Reshaping a minibinder against a histidine triad protein

The starting design was a 64-residue helical minibinder that lay with its first helix across the target, a histidine triad nucleotide-binding protein from Bacillota. The structures and binding effects described here were all computed, not measured.

Target sequence: MDCLFCKIVAGEIPSKIVYEDDLILGFQDISPVAPFHTLFITKAHYANINELSHQPEELAALFAAIRKYTLHEGLADDGFRVVSNTGLRAQQSVNHVHIHVIGGRDLQWPPG

Starting binder sequence: SLWDSLSPGEQRRYAAQFMLFALLHIEAHGTSDPAEMERGFARYNDDPEDQRLFREFLRRDFGQ

Co-folded model of the target and the binder:
Amino acid sequence: MDCLFCKIVAGEIPSKIVYEDDLILGFQDISPVAPFHTLFITKAHYANINELSHQPEELAALFAAIRKYTLHEGLADDGFRVVSNTGLRAQQSVNHVHIHVIGGRDLQWPPG
Amino acid sequence: SLWDSLSPGEQRRYAAQFMLFALLHIEAHGTSDPAEMERGFARYNDDPEDQRLFREFLRRDFGQ
């Protein structure tokens, strides 16, 4: 197991967990760009959203977790952005699917 | 160096945490500038020894 996010799931790398269920882990990004910057991942290893999309139960669980978190934190009313980076040109840095949940300030367009 | 004083197990644990920080920083901020990463790391971890170890990690593994 060489995946850094799998190590977080296993408890081998510490993280500030903000959400957890049987399928999903949500933790604070350790180098945030906004007052709220959280990563939501499947506990099982999939490289990106295209791979995850073959797993409808886990895909739905991922966004259900984001919904619960954003409602609980008030981000659902305030506004938030979800980002999934796939591949080198999108600057995906860890090859384990993750969704950035970003909020708590005005967000700009274009995104990149 | 402080890094060389660590056991192999400690080096592996620190390297994993430091690599995680560096990769998430690059993804979120779009830059691998060592000075910016050091400042970001200092906001995340205020332990002076960990900050020194992170600077040494960047010199050894990122070459910047």

Binder L20 and L24 rested on a hydrophobic patch made by target L4, F5, I8, I30 and L39. Further along, binder E27 hydrogen-bonded to target N85, S93, H98 and H100, while binder H25 and H29 bonded to target S31. From the second helix, binder Y44 reached target I30. Each round mutated the working design, meaning the best binder so far.

The first round made A16→L, where the alanine had touched target I13. The prediction was a gain in affinity, and this became the working design. Leucine kept I13 and also reached target K7, probably because its longer side chain covered surface that a methyl group could not. Binder R12 now lay near the like charge of K7.

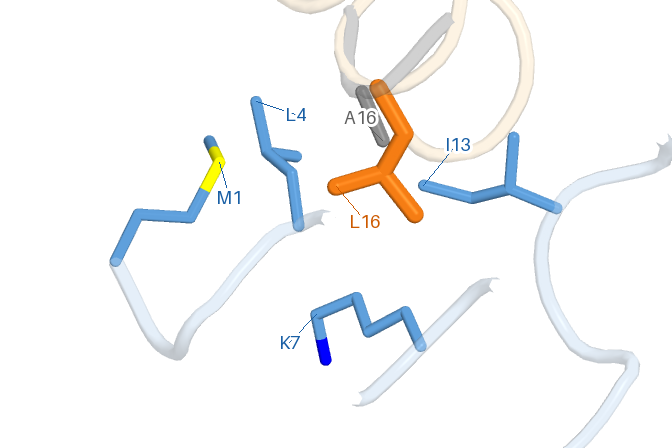
A16→L beside target K7 and I13, with the old side chain gray, the new one orange and target residues blue. The close-ups each come from a single predicted structure, whose polar contacts are dashed; the description keeps to bonds found in a majority of the models.

Round 2 tried Q17→I, replacing a glutamine that by then only grazed target P14. The predicted effect on binding was neutral, so it was not kept. Isoleucine lay against target I13 and P14, but binder L24 lost touch with target I30, which may have offset any benefit.

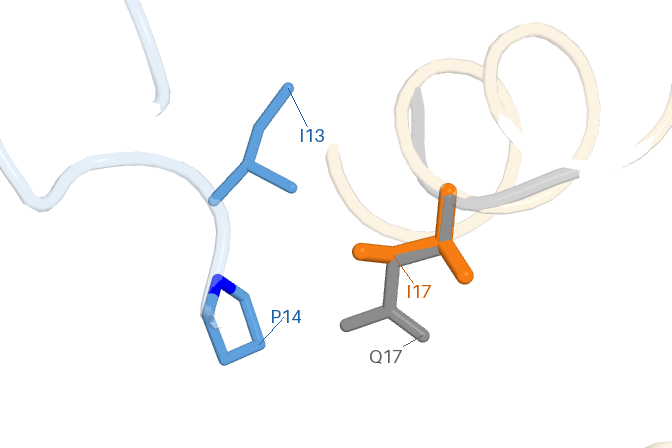
Q17→I beside target I13 and P14.

Round 3 combined R12→E, Q17→L and L24→Q. The arginine had been near target K7, the glutamine had skimmed P14, and the leucine had rested on target F5, D29, I30 and L39. The modelled variant engaged the target far less strongly than the working design and was dropped. Neither E12 nor L17 held a contact. Q24 touched target D29 and bonded to the I30 backbone but left F5 and L39, so a polar group on that hydrophobic patch was the likeliest cost.

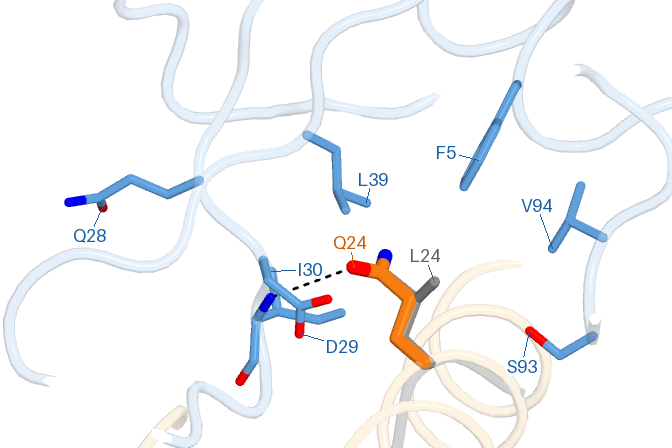
L24→Q among target F5, D29, I30 and L39.

Round 4 made F21→Y, L23→Q and G30→K. The phenylalanine had lain on target I30 and S31, the leucine on S93 and V94, and the glycine at the fringe of Q91. The predicted complex seemed more loosely bound, and the set was discarded. Y21 added a hydrogen bond to target S31 and K30 leaned on Q91, but Q23 lost V94, and binder H25 and E27 gave up some packing. The additions apparently could not repay those losses.

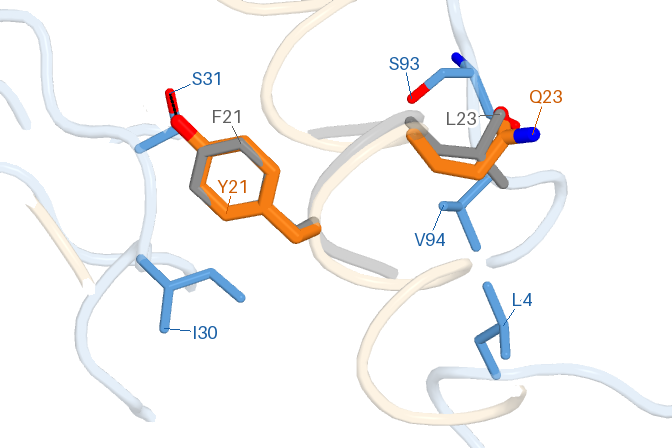
L23→Q and F21→Y near target I30, S31, S93 and V94.

Round 5 tried F21→L, L24→K and E27→H, altering the ring on target I30 and S31, the leucine on F5 and L39, and the glutamate bonded to N85, S93, H98 and H100. The target was predicted to be bound far worse, and nothing was kept. No reliable bound arrangement emerged, leaving no contacts to read. Putting a charge on the hydrophobic patch and removing the carboxylate were both plausible causes.

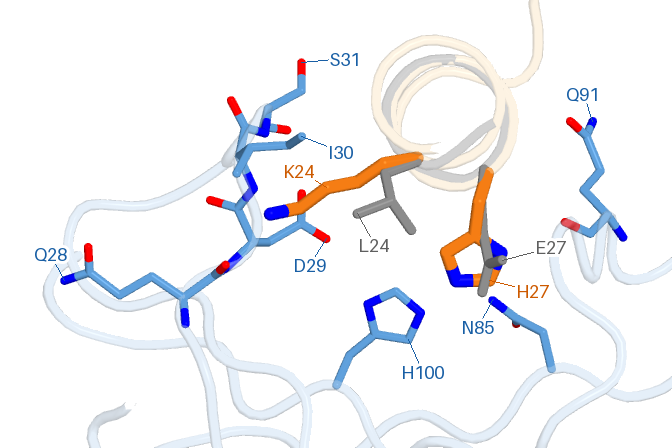
E27→H and L24→K laid onto the earlier design's pose, near target D29, I30, N85 and H100.

Round 6 made Q17→T, E27→R and G30→D. The glutamate had occupied the target's polar pocket around H98 and H100, while the other two had brushed target P14 and Q91. This read as a large loss in predicted affinity and was rejected. The binder's placement was uncertain. Arginine is long, positive and a hydrogen-bond donor, probably a poor substitute where a carboxylate had been accepting bonds.

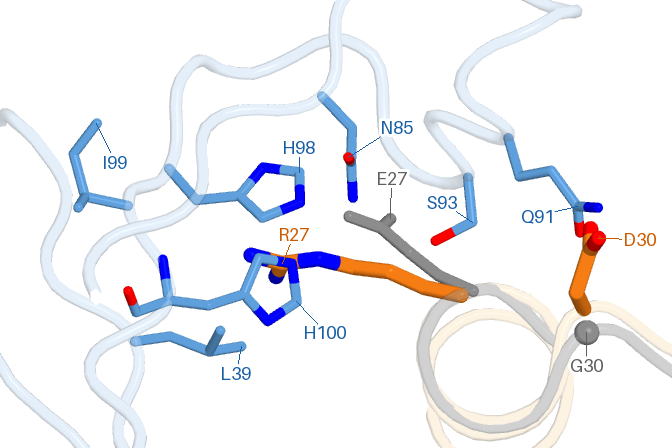
E27→R and G30→D laid onto the earlier design's pose, near target N85, Q91, H98 and H100.

Round 7 combined R12→E, L23→Y and A28→N. The arginine had sat near target K7, the leucine on S93 and V94, and the alanine only lightly against S31, V33 and H37. The computed verdict on binding was favorable, and all three entered the working design. Y23 spanned target L4 and V94, keeping its backbone bond to S93. N28 bonded to target D29 and the S31 backbone and packed against H37. E12 held no contact but removed the like-charge pairing. Any of these could have helped, evidently enough to outweigh some packing lost by binder L24 and H25.

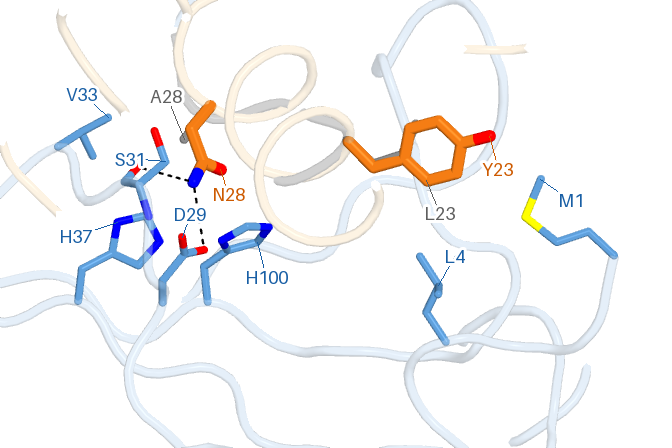
L23→Y and A28→N near target L4, D29, S31 and H37.

Round 8 tried E49→D in the third helix, at a residue with no lasting target contact. The variant was predicted to engage the target about as strongly as before and was set aside. Aspartate made no contact either, and keeping the same charge away from the interface presumably changed little.

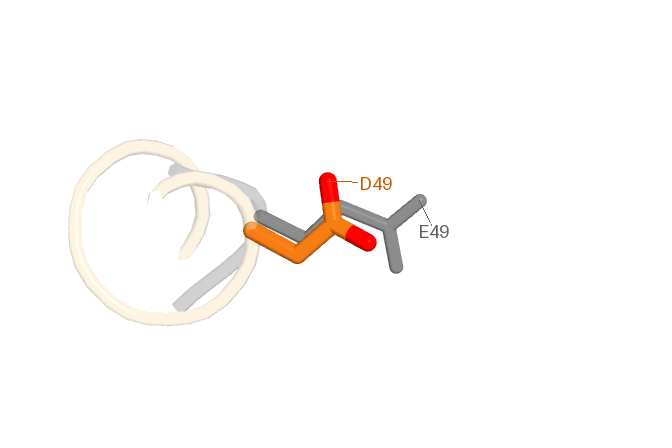
E49→D, with no target residue close enough to draw.

Round 9 made A15→S, where the first helix had no steady hold on the target. The modelled complex seemed just as tightly bound, so alanine stayed. Serine also went without a partner, suggesting that its hydroxyl had nothing on the target within reach.

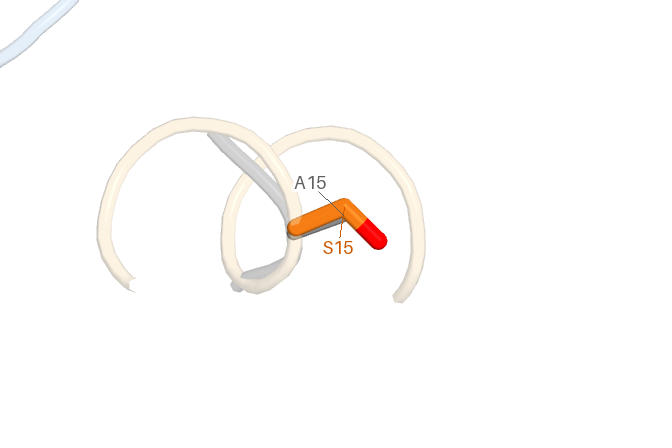
A15→S, with no target residue near enough to show.

Round 10 combined L16→F, L20→P and H29→E. The leucines had covered target K7 and I13, and L4, F5, I8 and I30, respectively, while the histidine had bonded to S31. Binding was expected to be far worse, and the variant was abandoned. It found no dependable position on the target. Proline was the natural suspect, since it lacks the backbone NH that a helix needs, though it was not tested alone.

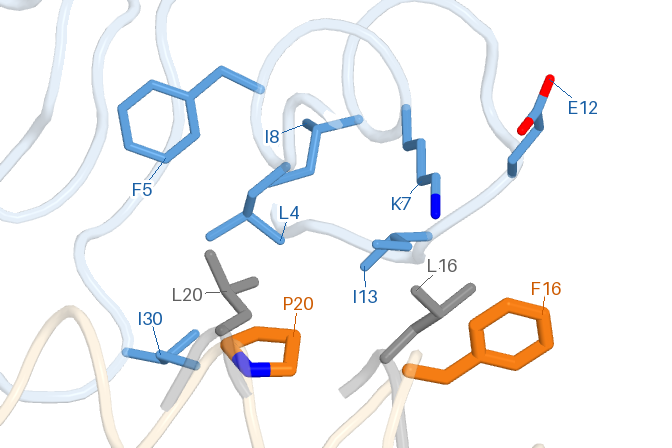
L20→P and L16→F near target L4, F5, K7, I8 and I13.

Round 11 tried L20→W, E27→I and Y44→W, replacing the leucine on the hydrophobic patch, the glutamate in the polar pocket and the tyrosine on target I30. The prediction pointed to a large loss in affinity, and none was retained. The complex could not be modelled with confidence. Isoleucine cannot make the glutamate's side-chain hydrogen bonds, and either tryptophan may have been too bulky.

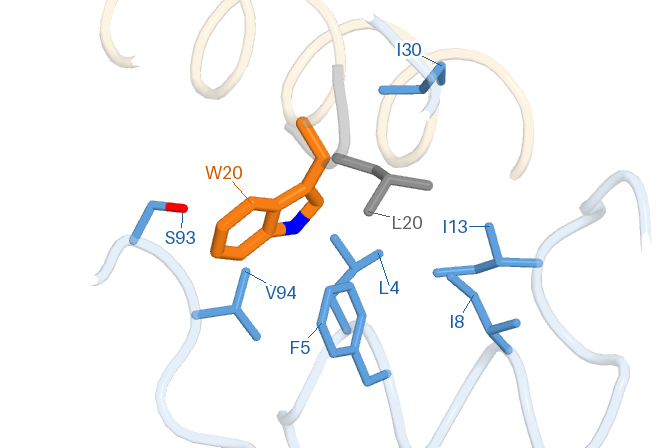
L20→W among target L4, F5, I8 and I30.

Round 12 made A15→S, Q17→I and D61→Y. Only the glutamine had held a contact, with target P14. The predicted effect on binding was favorable, and the trio joined the working design. I17 merely brushed target I13, P14 and I30, while S15 and Y61 had no steady partners, so the contacts did not explain the gain. The first two mutations had each been neutral alone, which left D61→Y or the combination as possible causes.

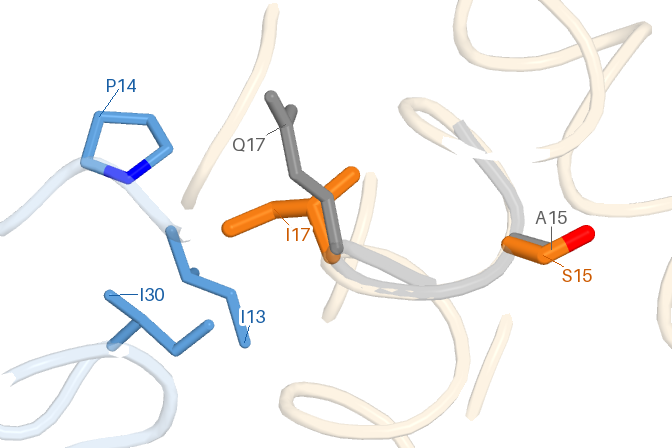
Q17→I and A15→S, with target I13, P14 and I30.

Round 13 tried Y23→R, where the ring had rested on target L4 and V94. In the model, the variant engaged the target about as strongly as the working design, and tyrosine stayed. Arginine lost L4 but lay along target S93 and V94, adding a hydrogen bond to the S93 backbone. Its long hydrocarbon stem and polar tip apparently made an even trade for the ring.

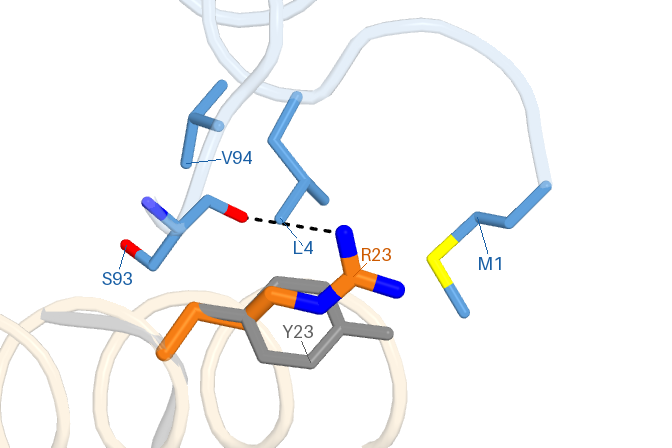
Y23→R near target L4, S93 and V94.

Round 14 combined L24→M, E27→R and H29→N, changing the residues on target F5 and L39, in the polar pocket, and at S31. The predicted complex seemed far more loosely bound and was discarded. No trustworthy binding geometry appeared. Arginine at position 27, shared with round 6, looked the likeliest cause, as the other substitutions were milder.

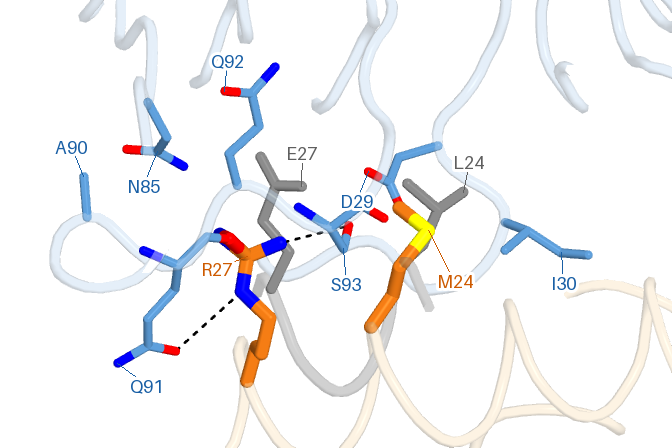
E27→R and L24→M near target D29, I30, N85 and S93.

Round 15 made L16→A, F21→Y and L24→K, at residues that had covered target K7 and I13, I30 and S31, and F5 and L39, respectively. The target was expected to be bound far worse, so the set was rejected. A16 lost K7, undoing the first round's change, and Y21 again bonded to target S31 while binder H25 lost its bond there. K24 formed a salt bridge with target D29 and a hydrogen bond to H98, but left F5 and L39. As in round 3, new polar contacts did not seem to make up for lost hydrophobic packing.

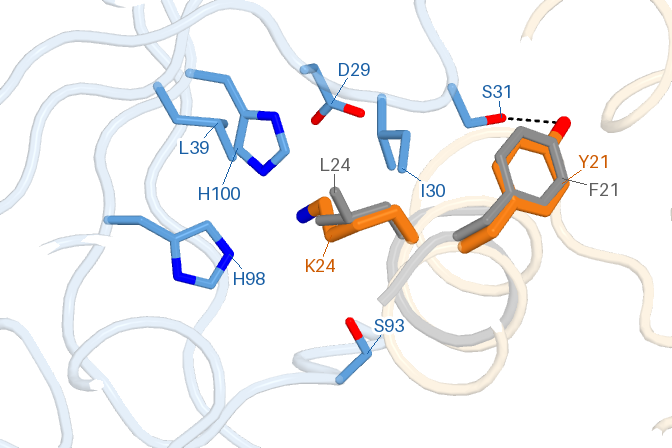
L24→K and F21→Y near target D29, S31, L39 and H98.

Round 16 tried F21→N, Y23→A and Y44→F. These rings had lain on target I30 and S31, on L4 and V94, and on I30, respectively. The prediction was a loss in affinity, and the working design stood. N21 kept only I30, A23 kept only its backbone bond to target S93, and F44 shifted to target P32. Binder H25 and H29 also lost bonds to S31. The smaller side chains probably left too much of the target uncovered.

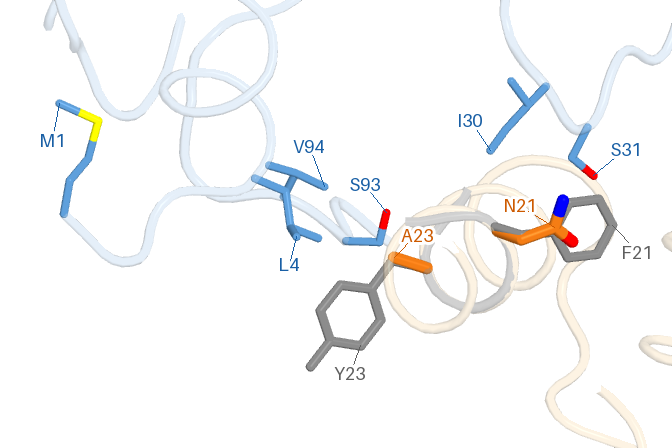
Y23→A and F21→N near target L4, I30, S31 and V94.

Round 17 combined M19→F, F21→L and E27→D. The methionine had touched target M1, the phenylalanine I30 and S31, and the glutamate the polar pocket. The computed effect on binding was strongly unfavorable, and the variant was dropped. Its position on the target was unresolved. Aspartate keeps the charge but is one carbon shorter, so reach may have mattered, although the other mutations could share the blame.

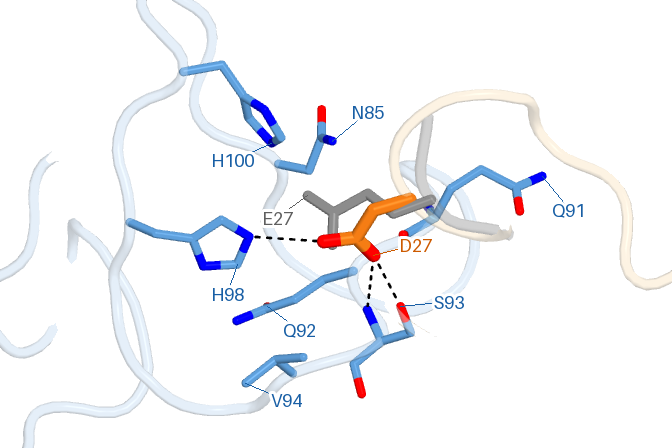
E27→D near target N85, S93, H98 and H100.

The best design overall came from round 12 and carried R12→E, A15→S, A16→L, Q17→I, L23→Y, A28→N and D61→Y. It was predicted to bind far better than the start, with a confidently modelled interface.

Final binder sequence: SLWDSLSPGEQERYSLIFMLFAYLHIENHGTSDPAEMERGFARYNDDPEDQRLFREFLRRYFGQ

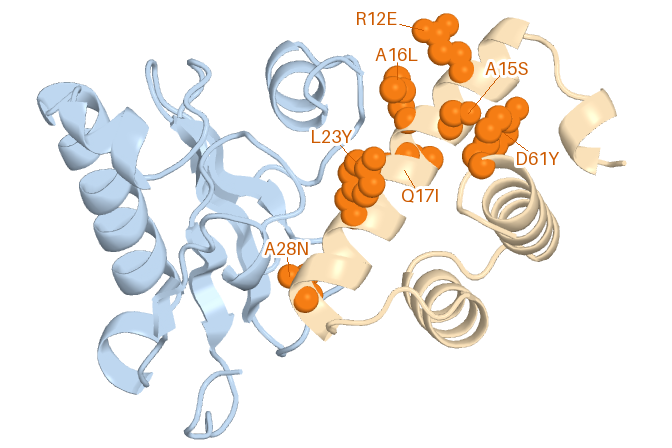
The final complex, with the target pale blue, the binder pale orange and side chains that differ from the start shown as orange spheres.

For this target, the predictions favor a helix that joins hydrophobic packing to a well-placed carboxylate. They favor glutamate at binder position 27, facing target N85, S93, H98 and H100. Every variant without it fared far worse, although each had other mutations too. They also favor leucines at binder positions 20 and 24, over the patch around target F5, and leucine at 16 to reach target K7 and I13, the only gain traced to a single mutation.

Around that core, the favored binder has F21 and Y44 on target I30, a long side chain such as tyrosine or arginine at 23 against target V94, and hydrogen-bonding residues at 25, 28 and 29 for the target's D29 to S31 stretch. Conservative changes at binder positions 15 and 49 mattered little alone. The predictions argue against polar or charged residues at 24, proline or great bulk at 20, and small side chains at 16, 21 or 23, and they suggest that an extra hydrogen bond is seldom worth the loss of hydrophobic packing.